# A nanobody against a DUF503 protein

The target is a DUF503 domain-containing protein, or possibly one domain of it.

Target sequence: MIIYAEIECLLYESNSLKEKRSLIKKVLSKIKNDFNVSVAELDYHDLWQRTKLGIVTISNEKARAEKVIQSVLKMIDTFPELERTITEIERV

Starting nanobody, numbered sequentially along the chain: QVQLVESGGGLVQAGGSLRLSCAASGAFSSLSAMTWFRQAPGKEREFVAAVEIRRSSETYLPSVKGRFTISRDNAKNTVYLQMSSLKPEDTAVYYCGGGPSSSYYEVESIHYWGQGTQVTVSS

The site combines a target helix, spanning Lys62 to Asp77, with an exposed strand from Glu83 to Arg91. The binder's CDR2 and adjoining framework pair with the strand, while CDR3 lies against the helix.

All structures and binding effects here are computational predictions, not experimental measurements. Each round mutates the best design so far, called the reference. Mutated residues always belong to the binder.

## Contacts along the helix

Round 1 puts serine in place of Arg55, which forms a salt bridge with target Asp77, and asparagine in place of Ser103, which hydrogen-bonds to target Gln70. The predicted effect on binding, judged against the starting design, is a reduction. The variant cannot be placed reliably on the target. Losing the salt bridge is a plausible cause, though either mutation could contribute.

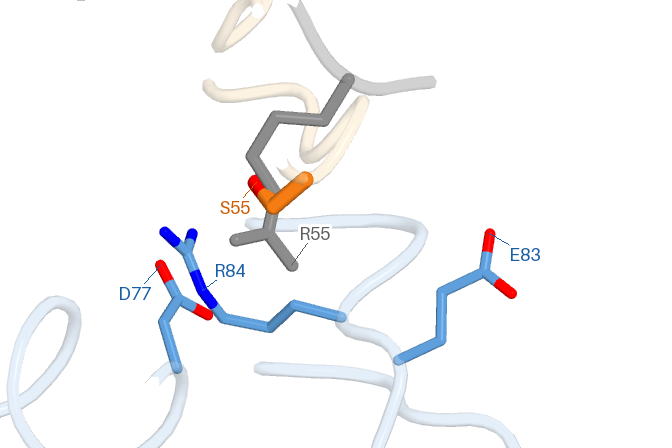
Serine in place of Arg55 near target Asp77 and Arg84, with the old side chain gray, the new one orange and target residues blue. Each close-up shows one of several predicted models, with close polar atoms joined by dashes; the text follows the consensus of the predictions, so the two can differ.

Round 2 tries glutamate in place of Ser103, the partner of target Gln70, and phenylalanine in place of Tyr105, which contacts target Ile89 and hydrogen-bonds to the backbone of target Glu66. The pair is computed to bind more tightly and becomes the reference. Glu103 only grazes the helix, while Phe105 rests against target Glu66, Gln70 and Ile89. A ring without a hydroxyl may suit this partly nonpolar seam between helix and strand.

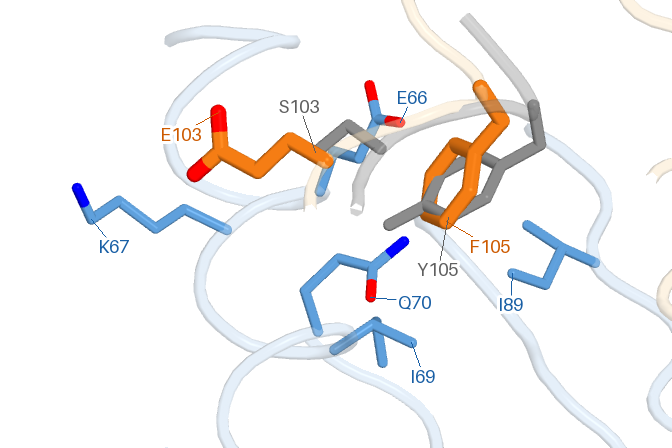
Glutamate in place of Ser103 and phenylalanine in place of Tyr105, with target Glu66, Gln70 and Ile89.

Round 3 has arginine in place of Glu103, which brushes target Lys67 and Gln70, and tyrosine in place of Phe105, in that seam. The expected effect on affinity is strongly detrimental, and no dependable complex emerges. The starting design accommodates Tyr105, so suspicion falls on placing arginine near the helix's lysines.

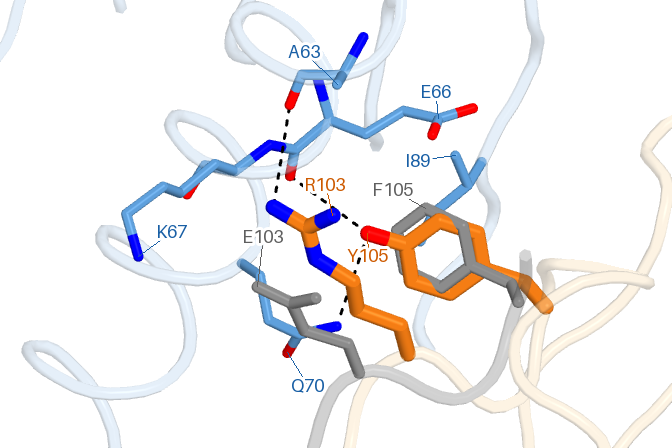
Arginine in place of Glu103 and tyrosine in place of Phe105, with target Lys67, Gln70 and Ile89.

## The strand edge and the helix beside it

Round 4 puts leucine in place of Thr59, which lies against target Thr87 and Ile89, and lysine in place of Glu106, which contacts target Glu66. With these mutations, binding is likely to be much poorer. The binder's position becomes uncertain. Lysine might complement target Glu66, but target Lys62 and Arg91 could repel it, and leucine may fit the strand poorly.

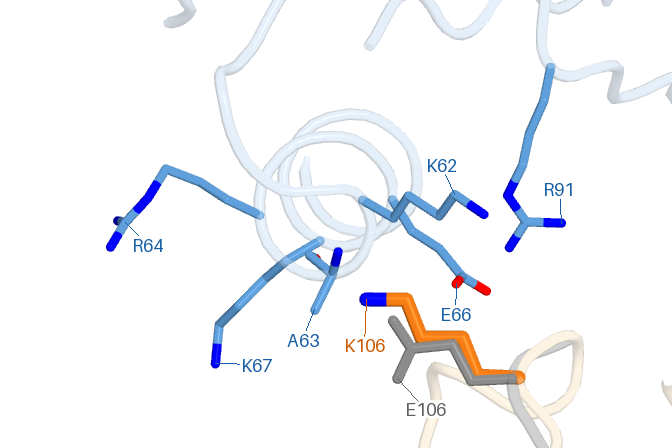
Lysine in place of Glu106, overlaid on the reference pose, with target Lys62, Glu66 and Arg91.

Round 5 combines arginine in place of Ser56, threonine in place of Ser57, glycine in place of Thr59 and leucine in place of Ser102. The first three old residues line the target strand, and Ser102 hydrogen-bonds to target Lys74. Relative to the reference, the set is predicted to strongly disfavor complex formation. No clear binding arrangement results. Glycine could loosen the strand pairing, but the four effects cannot be separated.

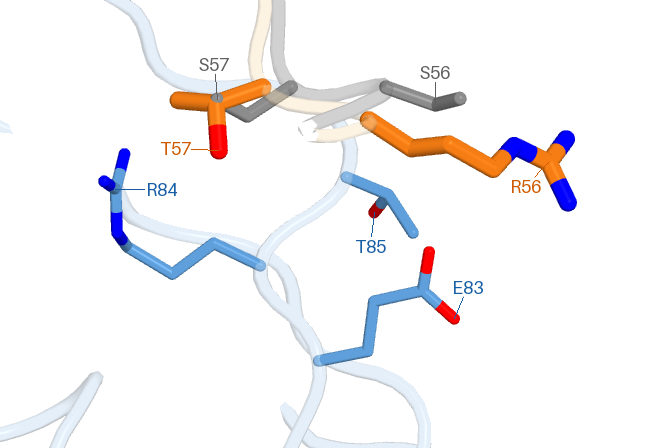
Arginine in place of Ser56 and threonine in place of Ser57, overlaid on the reference pose, with target Glu83, Arg84 and Thr85.

Round 6 uses proline in place of Ser57, which rests on target Arg84, and methionine in place of Glu103, at the helix surface. Together they impair modelled binding. Pro57 keeps the contact, and Met103 spreads over target Glu66, Lys67 and Gln70. The extra packing may not repay the lost negative charge, or proline may strain CDR2.

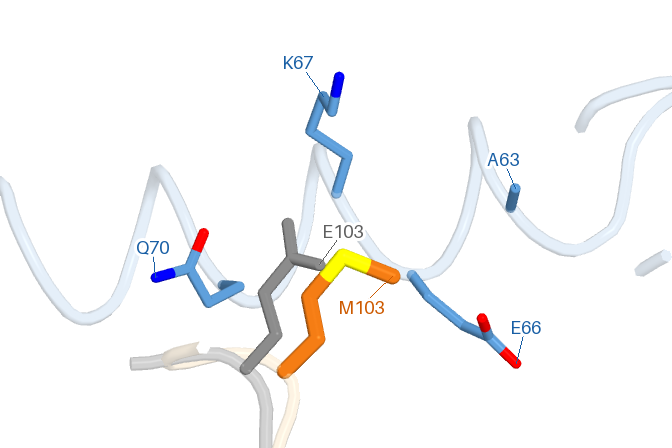
Methionine in place of Glu103, with target Glu66, Lys67 and Gln70.

Round 7 puts histidine in place of Arg55, the partner of target Asp77, and tyrosine in place of the lightly engaged Glu103. Judged against the reference, the predicted effect on binding is a reduction. Tyr103 lies against target Lys67 and Gln70 and hydrogen-bonds to target Ser71, but His55 scarcely reaches target Asp77. The lost salt bridge may outweigh the new contacts.

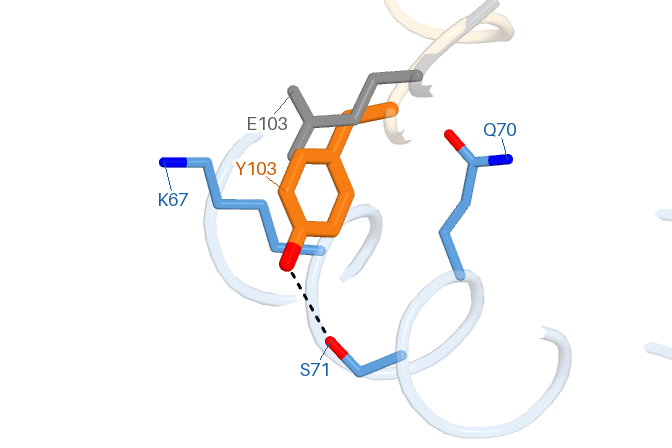
Tyrosine in place of Glu103, with target Lys67, Gln70 and Ser71.

## Around target Glu66 and Arg84

Round 8 introduces leucine in place of Tyr104, leucine in place of Glu106, glutamate in place of Val107 and serine in place of Glu108. Tyr104 skims target Gln70, Glu106 sits against the like-charged target Glu66, and the other two have no lasting contact. Tighter binding is computed, and all four carry forward. Leu104 still skims the helix, Leu106 packs against target Glu66, and Glu107 and Ser108 remain free. Relief of charge repulsion at position 106 is one plausible explanation.

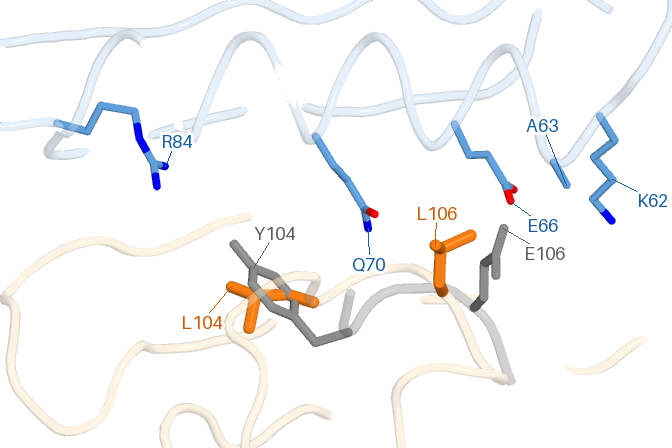
Leucine in place of both Tyr104 and Glu106, with target Glu66 and Gln70.

Round 9 has asparagine in place of Arg55, which pairs with target Asp77, and leucine in place of Thr59, on the strand. The expected effect on affinity is strongly detrimental. Leu59 touches target Thr87 and Ile89 as threonine does, while Asn55 makes only glancing contact. The missing salt bridge is again suspect, although threonine's branched shape may also support the strand conformation.

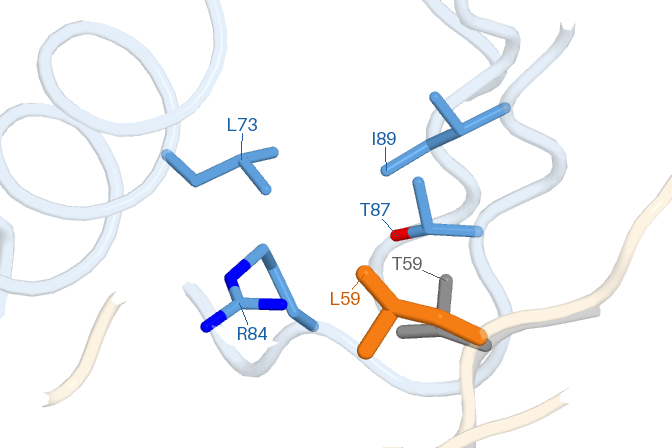
Leucine in place of Thr59, with target Thr87 and Ile89.

Round 10 puts tyrosine in place of Ser32 in CDR1 and aspartate in place of Ser101 in CDR3. Neither serine contacts the target consistently. With these mutations, binding is likely to be better, and both join the reference. Tyr32 hydrogen-bonds to target Arg84, while Asp101 finds no partner. Further along, Glu107 now forms a salt bridge with target Lys62, and Ser108 engages target Ala63 and Glu66, so the benefit may partly reflect CDR3 settling differently.

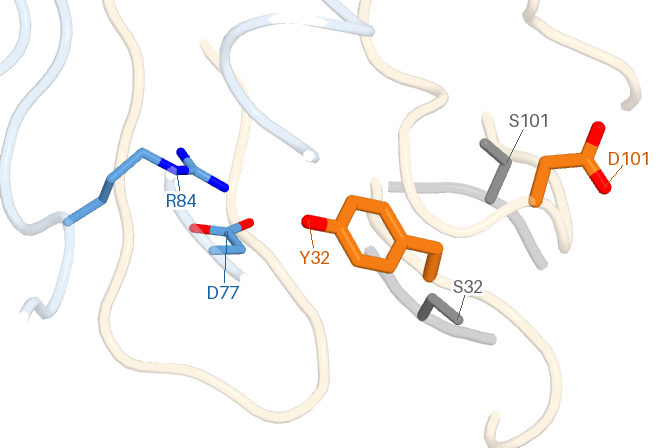
Tyrosine in place of Ser32 and aspartate in place of Ser101, with target Asp77 and Arg84.

Round 11 tries tyrosine in place of Arg55, the partner of target Asp77, and glutamate in place of Ser57, which hydrogen-bonds to target Arg84. Relative to the reference, the pair appears in the modelling to strongly disfavor complex formation. The variant has no trustworthy placement. Tyrosine cannot reproduce the salt bridge, and glutamate may be repelled by nearby target acids.

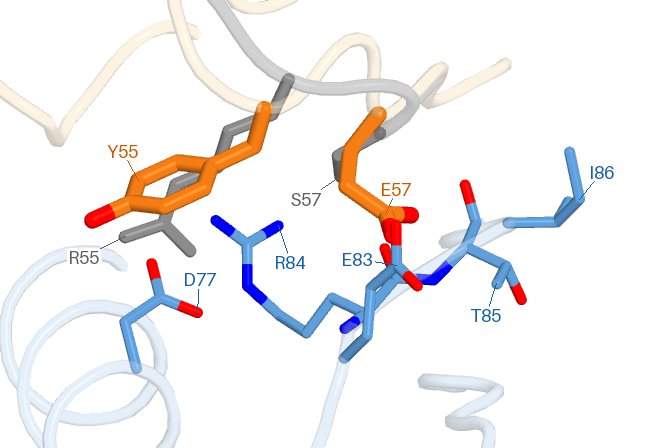
Tyrosine in place of Arg55 and glutamate in place of Ser57, overlaid on the reference pose, with target Asp77, Glu83 and Arg84.

## The start of the helix and the paired backbone

Round 12 puts tryptophan in place of Glu107, which pairs with target Lys62, and tyrosine in place of Ser108, which touches target Ala63 and hydrogen-bonds to target Glu66. Together they greatly impair predicted binding. Tyr108 keeps a hydrogen bond to target Glu66, but Trp107 has no stable contact. The large rings seem to give up a charge pair and a close fit for little return.

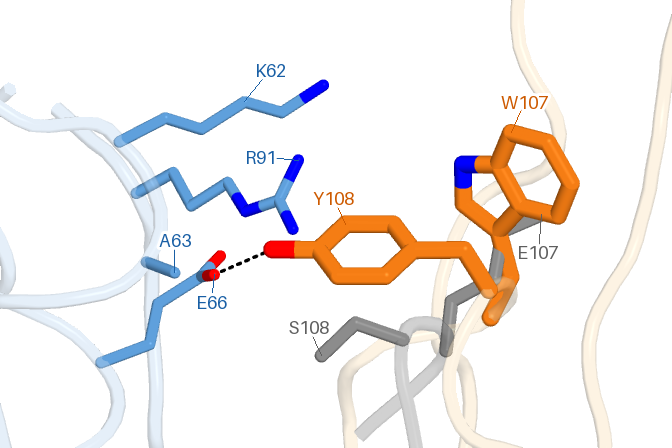
Tryptophan in place of Glu107 and tyrosine in place of Ser108, with the old binder overlaid on the new pose, near target Lys62, Ala63 and Glu66.

Round 13 combines isoleucine in place of Glu58, asparagine in place of Glu103, arginine in place of Phe105 and aspartate in place of Ser108. Glu58 pairs with the strand backbone, Glu103 grazes the helix, Phe105 covers target Leu73 and Ile89, and Ser108 bonds to target Glu66. The predicted effect on binding is a large reduction, with no reliable complex. Arginine on a nonpolar patch and aspartate beside a glutamate are both plausible liabilities.

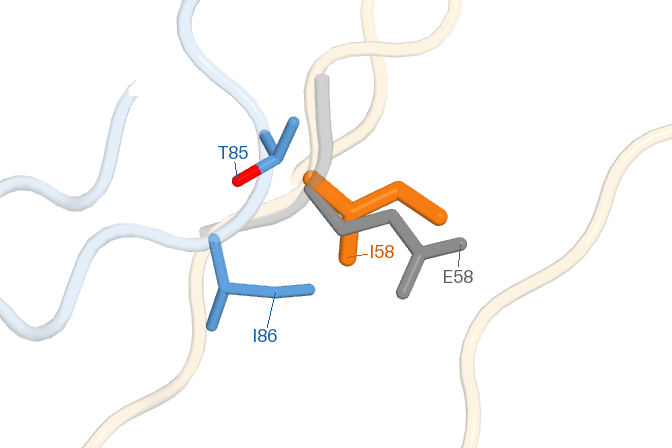
Isoleucine in place of Glu58, overlaid on the reference pose, with target Thr85 and Ile86.

Round 14 uses threonine in place of Glu58, whose backbone hydrogen-bonds to target Thr85 and Thr87, and aspartate in place of Ser102, which brushes target Lys74. Binding is computed to be tighter, making this the reference. Thr58 preserves the backbone bonds, and Asp102 has no persistent contact. The contacts do not explain the gain, though threonine generally suits strands and aspartate may feel distant attraction to target Lys74.

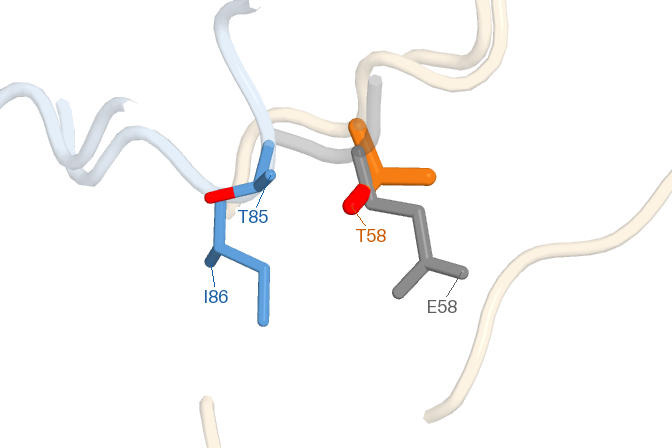
Threonine in place of Glu58, with target Thr85 and Ile86.

Round 15 has threonine in place of Glu103, now lying against target Lys74, and glutamate in place of Ser108, the partner of target Ala63 and Glu66. The expected effect on affinity is detrimental. Glu108 gains a salt bridge with target Lys62 but loses serine's contacts, and Thr103 only skims the helix. Phe105 and Leu106 lose their backbone bonds to target Gln70, suggesting that the loop sits less well.

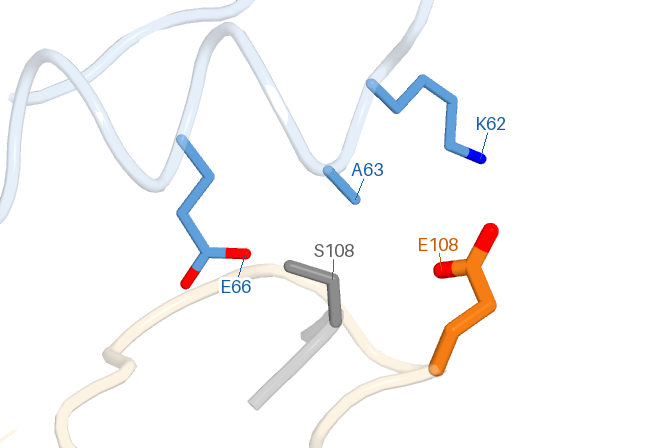
Glutamate in place of Ser108, with target Lys62, Ala63 and Glu66.

Round 16 puts valine in place of Glu107, which pairs with target Lys62, and glutamate in place of Ser108, at target Glu66. With both starting residues restored, binding is likely to be much poorer. Neither holds a contact, and Phe105 loses its backbone bond to target Gln70. Glu107 and Ser108 together appear to anchor this end of the loop.

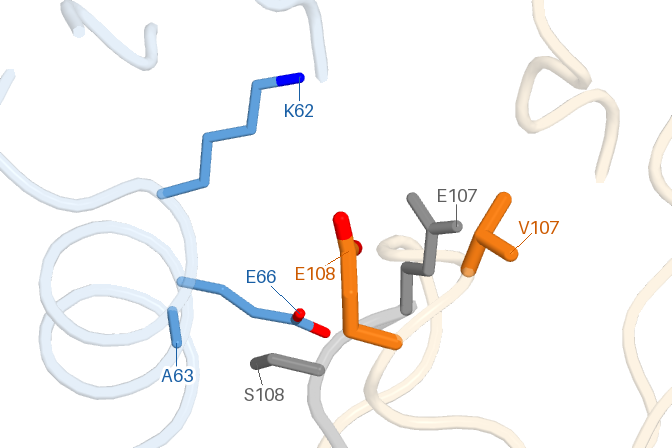
Valine in place of Glu107 and glutamate in place of Ser108, with target Lys62, Ala63 and Glu66.

Round 17 tries tyrosine in place of Thr58, on the paired backbone, and glutamine in place of Glu107, at target Lys62. Relative to the reference, these mutations are predicted to strongly disfavor complex formation. Tyr58 retains the backbone bonds, whereas Gln107 disengages. Glutamine is close to glutamate in shape, which suggests that the charge matters, although the mutation is not tested alone.

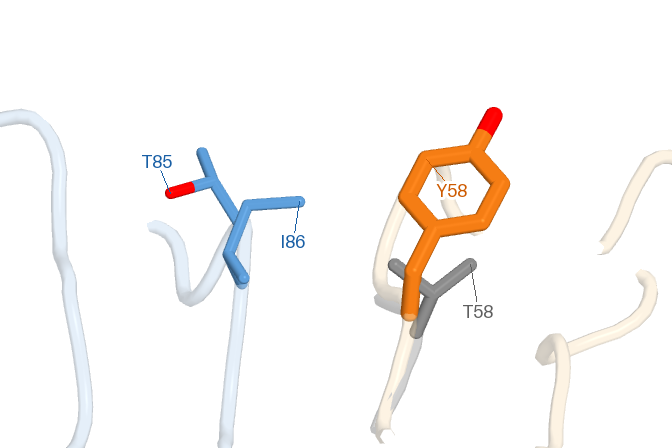
Tyrosine in place of Thr58, with target Thr85 and Ile86.

Round 18 puts histidine in place of Leu106, which nestles against target Glu66, Gln70 and Ile89, and lysine in place of Ser108, beside target Ala63. Together they greatly impair modelled binding, leaving the arrangement uncertain. Histidine may be too polar for the seam, and lysine too long or too close to target Lys62.

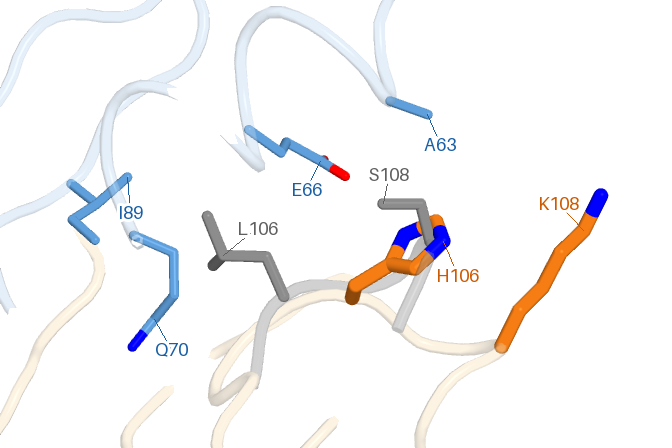
Histidine in place of Leu106 and lysine in place of Ser108, with target Ala63, Glu66, Gln70 and Ile89.

Round 19 uses asparagine in place of Phe105, which covers target Leu73 and Ile89, and tyrosine in place of Glu107, the partner of target Lys62. The predicted effect on binding is a large reduction, and no convincing complex forms. The pair probably sacrifices both nonpolar packing and a salt bridge.

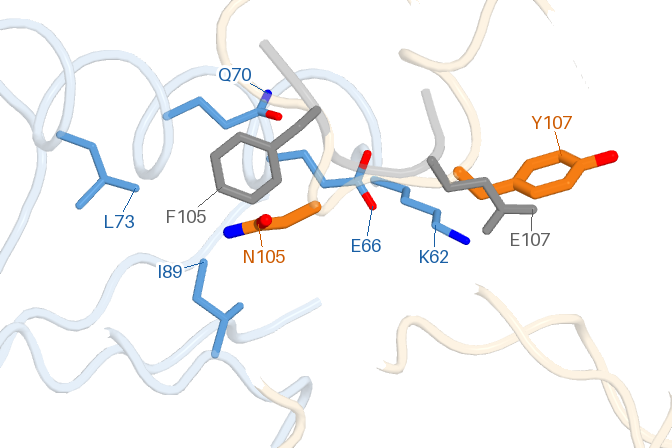
Asparagine in place of Phe105 and tyrosine in place of Glu107, overlaid on the reference pose, with target Lys62, Leu73 and Ile89.

## What the target wants

The best design is that of round 14, carrying the mutations of rounds 2, 8, 10 and 14. It is predicted to bind far better than the start, with a confidently modelled interface.

Final sequence: QVQLVESGGGLVQAGGSLRLSCAASGAFSSLYAMTWFRQAPGKEREFVAAVEIRRSSTTYLPSVKGRFTISRDNAKNTVYLQMSSLKPEDTAVYYCGGGPDDELFLESSIHYWGQGTQVTVSS

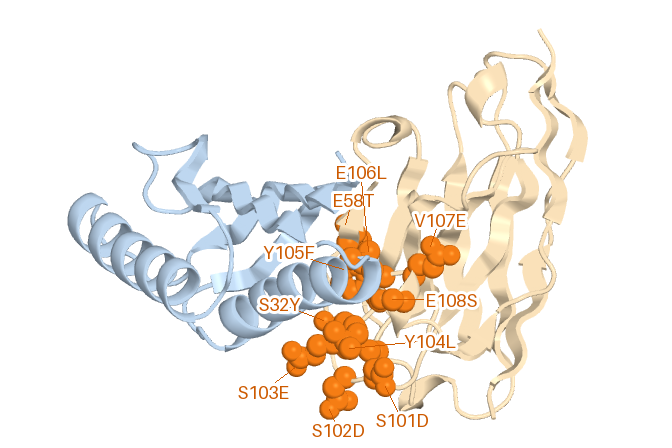
The final complex, with the target pale blue, the binder pale orange and side chains that differ from the start as orange spheres.

Along the strand, the predictions favor backbone pairing through binder Thr58 and Tyr60, with Thr59 against target Thr87 and Ile89. Binder salt bridges flank this pairing: Arg55 with target Asp77, Glu52 with target Arg84, Lys65 with target Glu8 and Glu88, and Glu44 with target Arg91. Of these binder residues, only Arg55 is varied, and every variant replacing it fares worse.

In CDR3, the predictions favor nonpolar Phe105 and Leu106 over the seam formed by target Gln70, Leu73 and Ile89. They also favor an acid at binder position 107 for target Lys62, a small serine at 108 for target Ala63 and Glu66, and glutamate at 103 near target Lys74. Binder Tyr32, Asp101 and Asp102 are retained but have no steady contact in the final model.

Because mutations always come in groups, these preferences are inferences. The predictions argue against giving up binder Arg55 or Glu107, adding positive charge to CDR3, putting polar side chains in the seam, or enlarging binder Ser57, Thr59 or Ser108.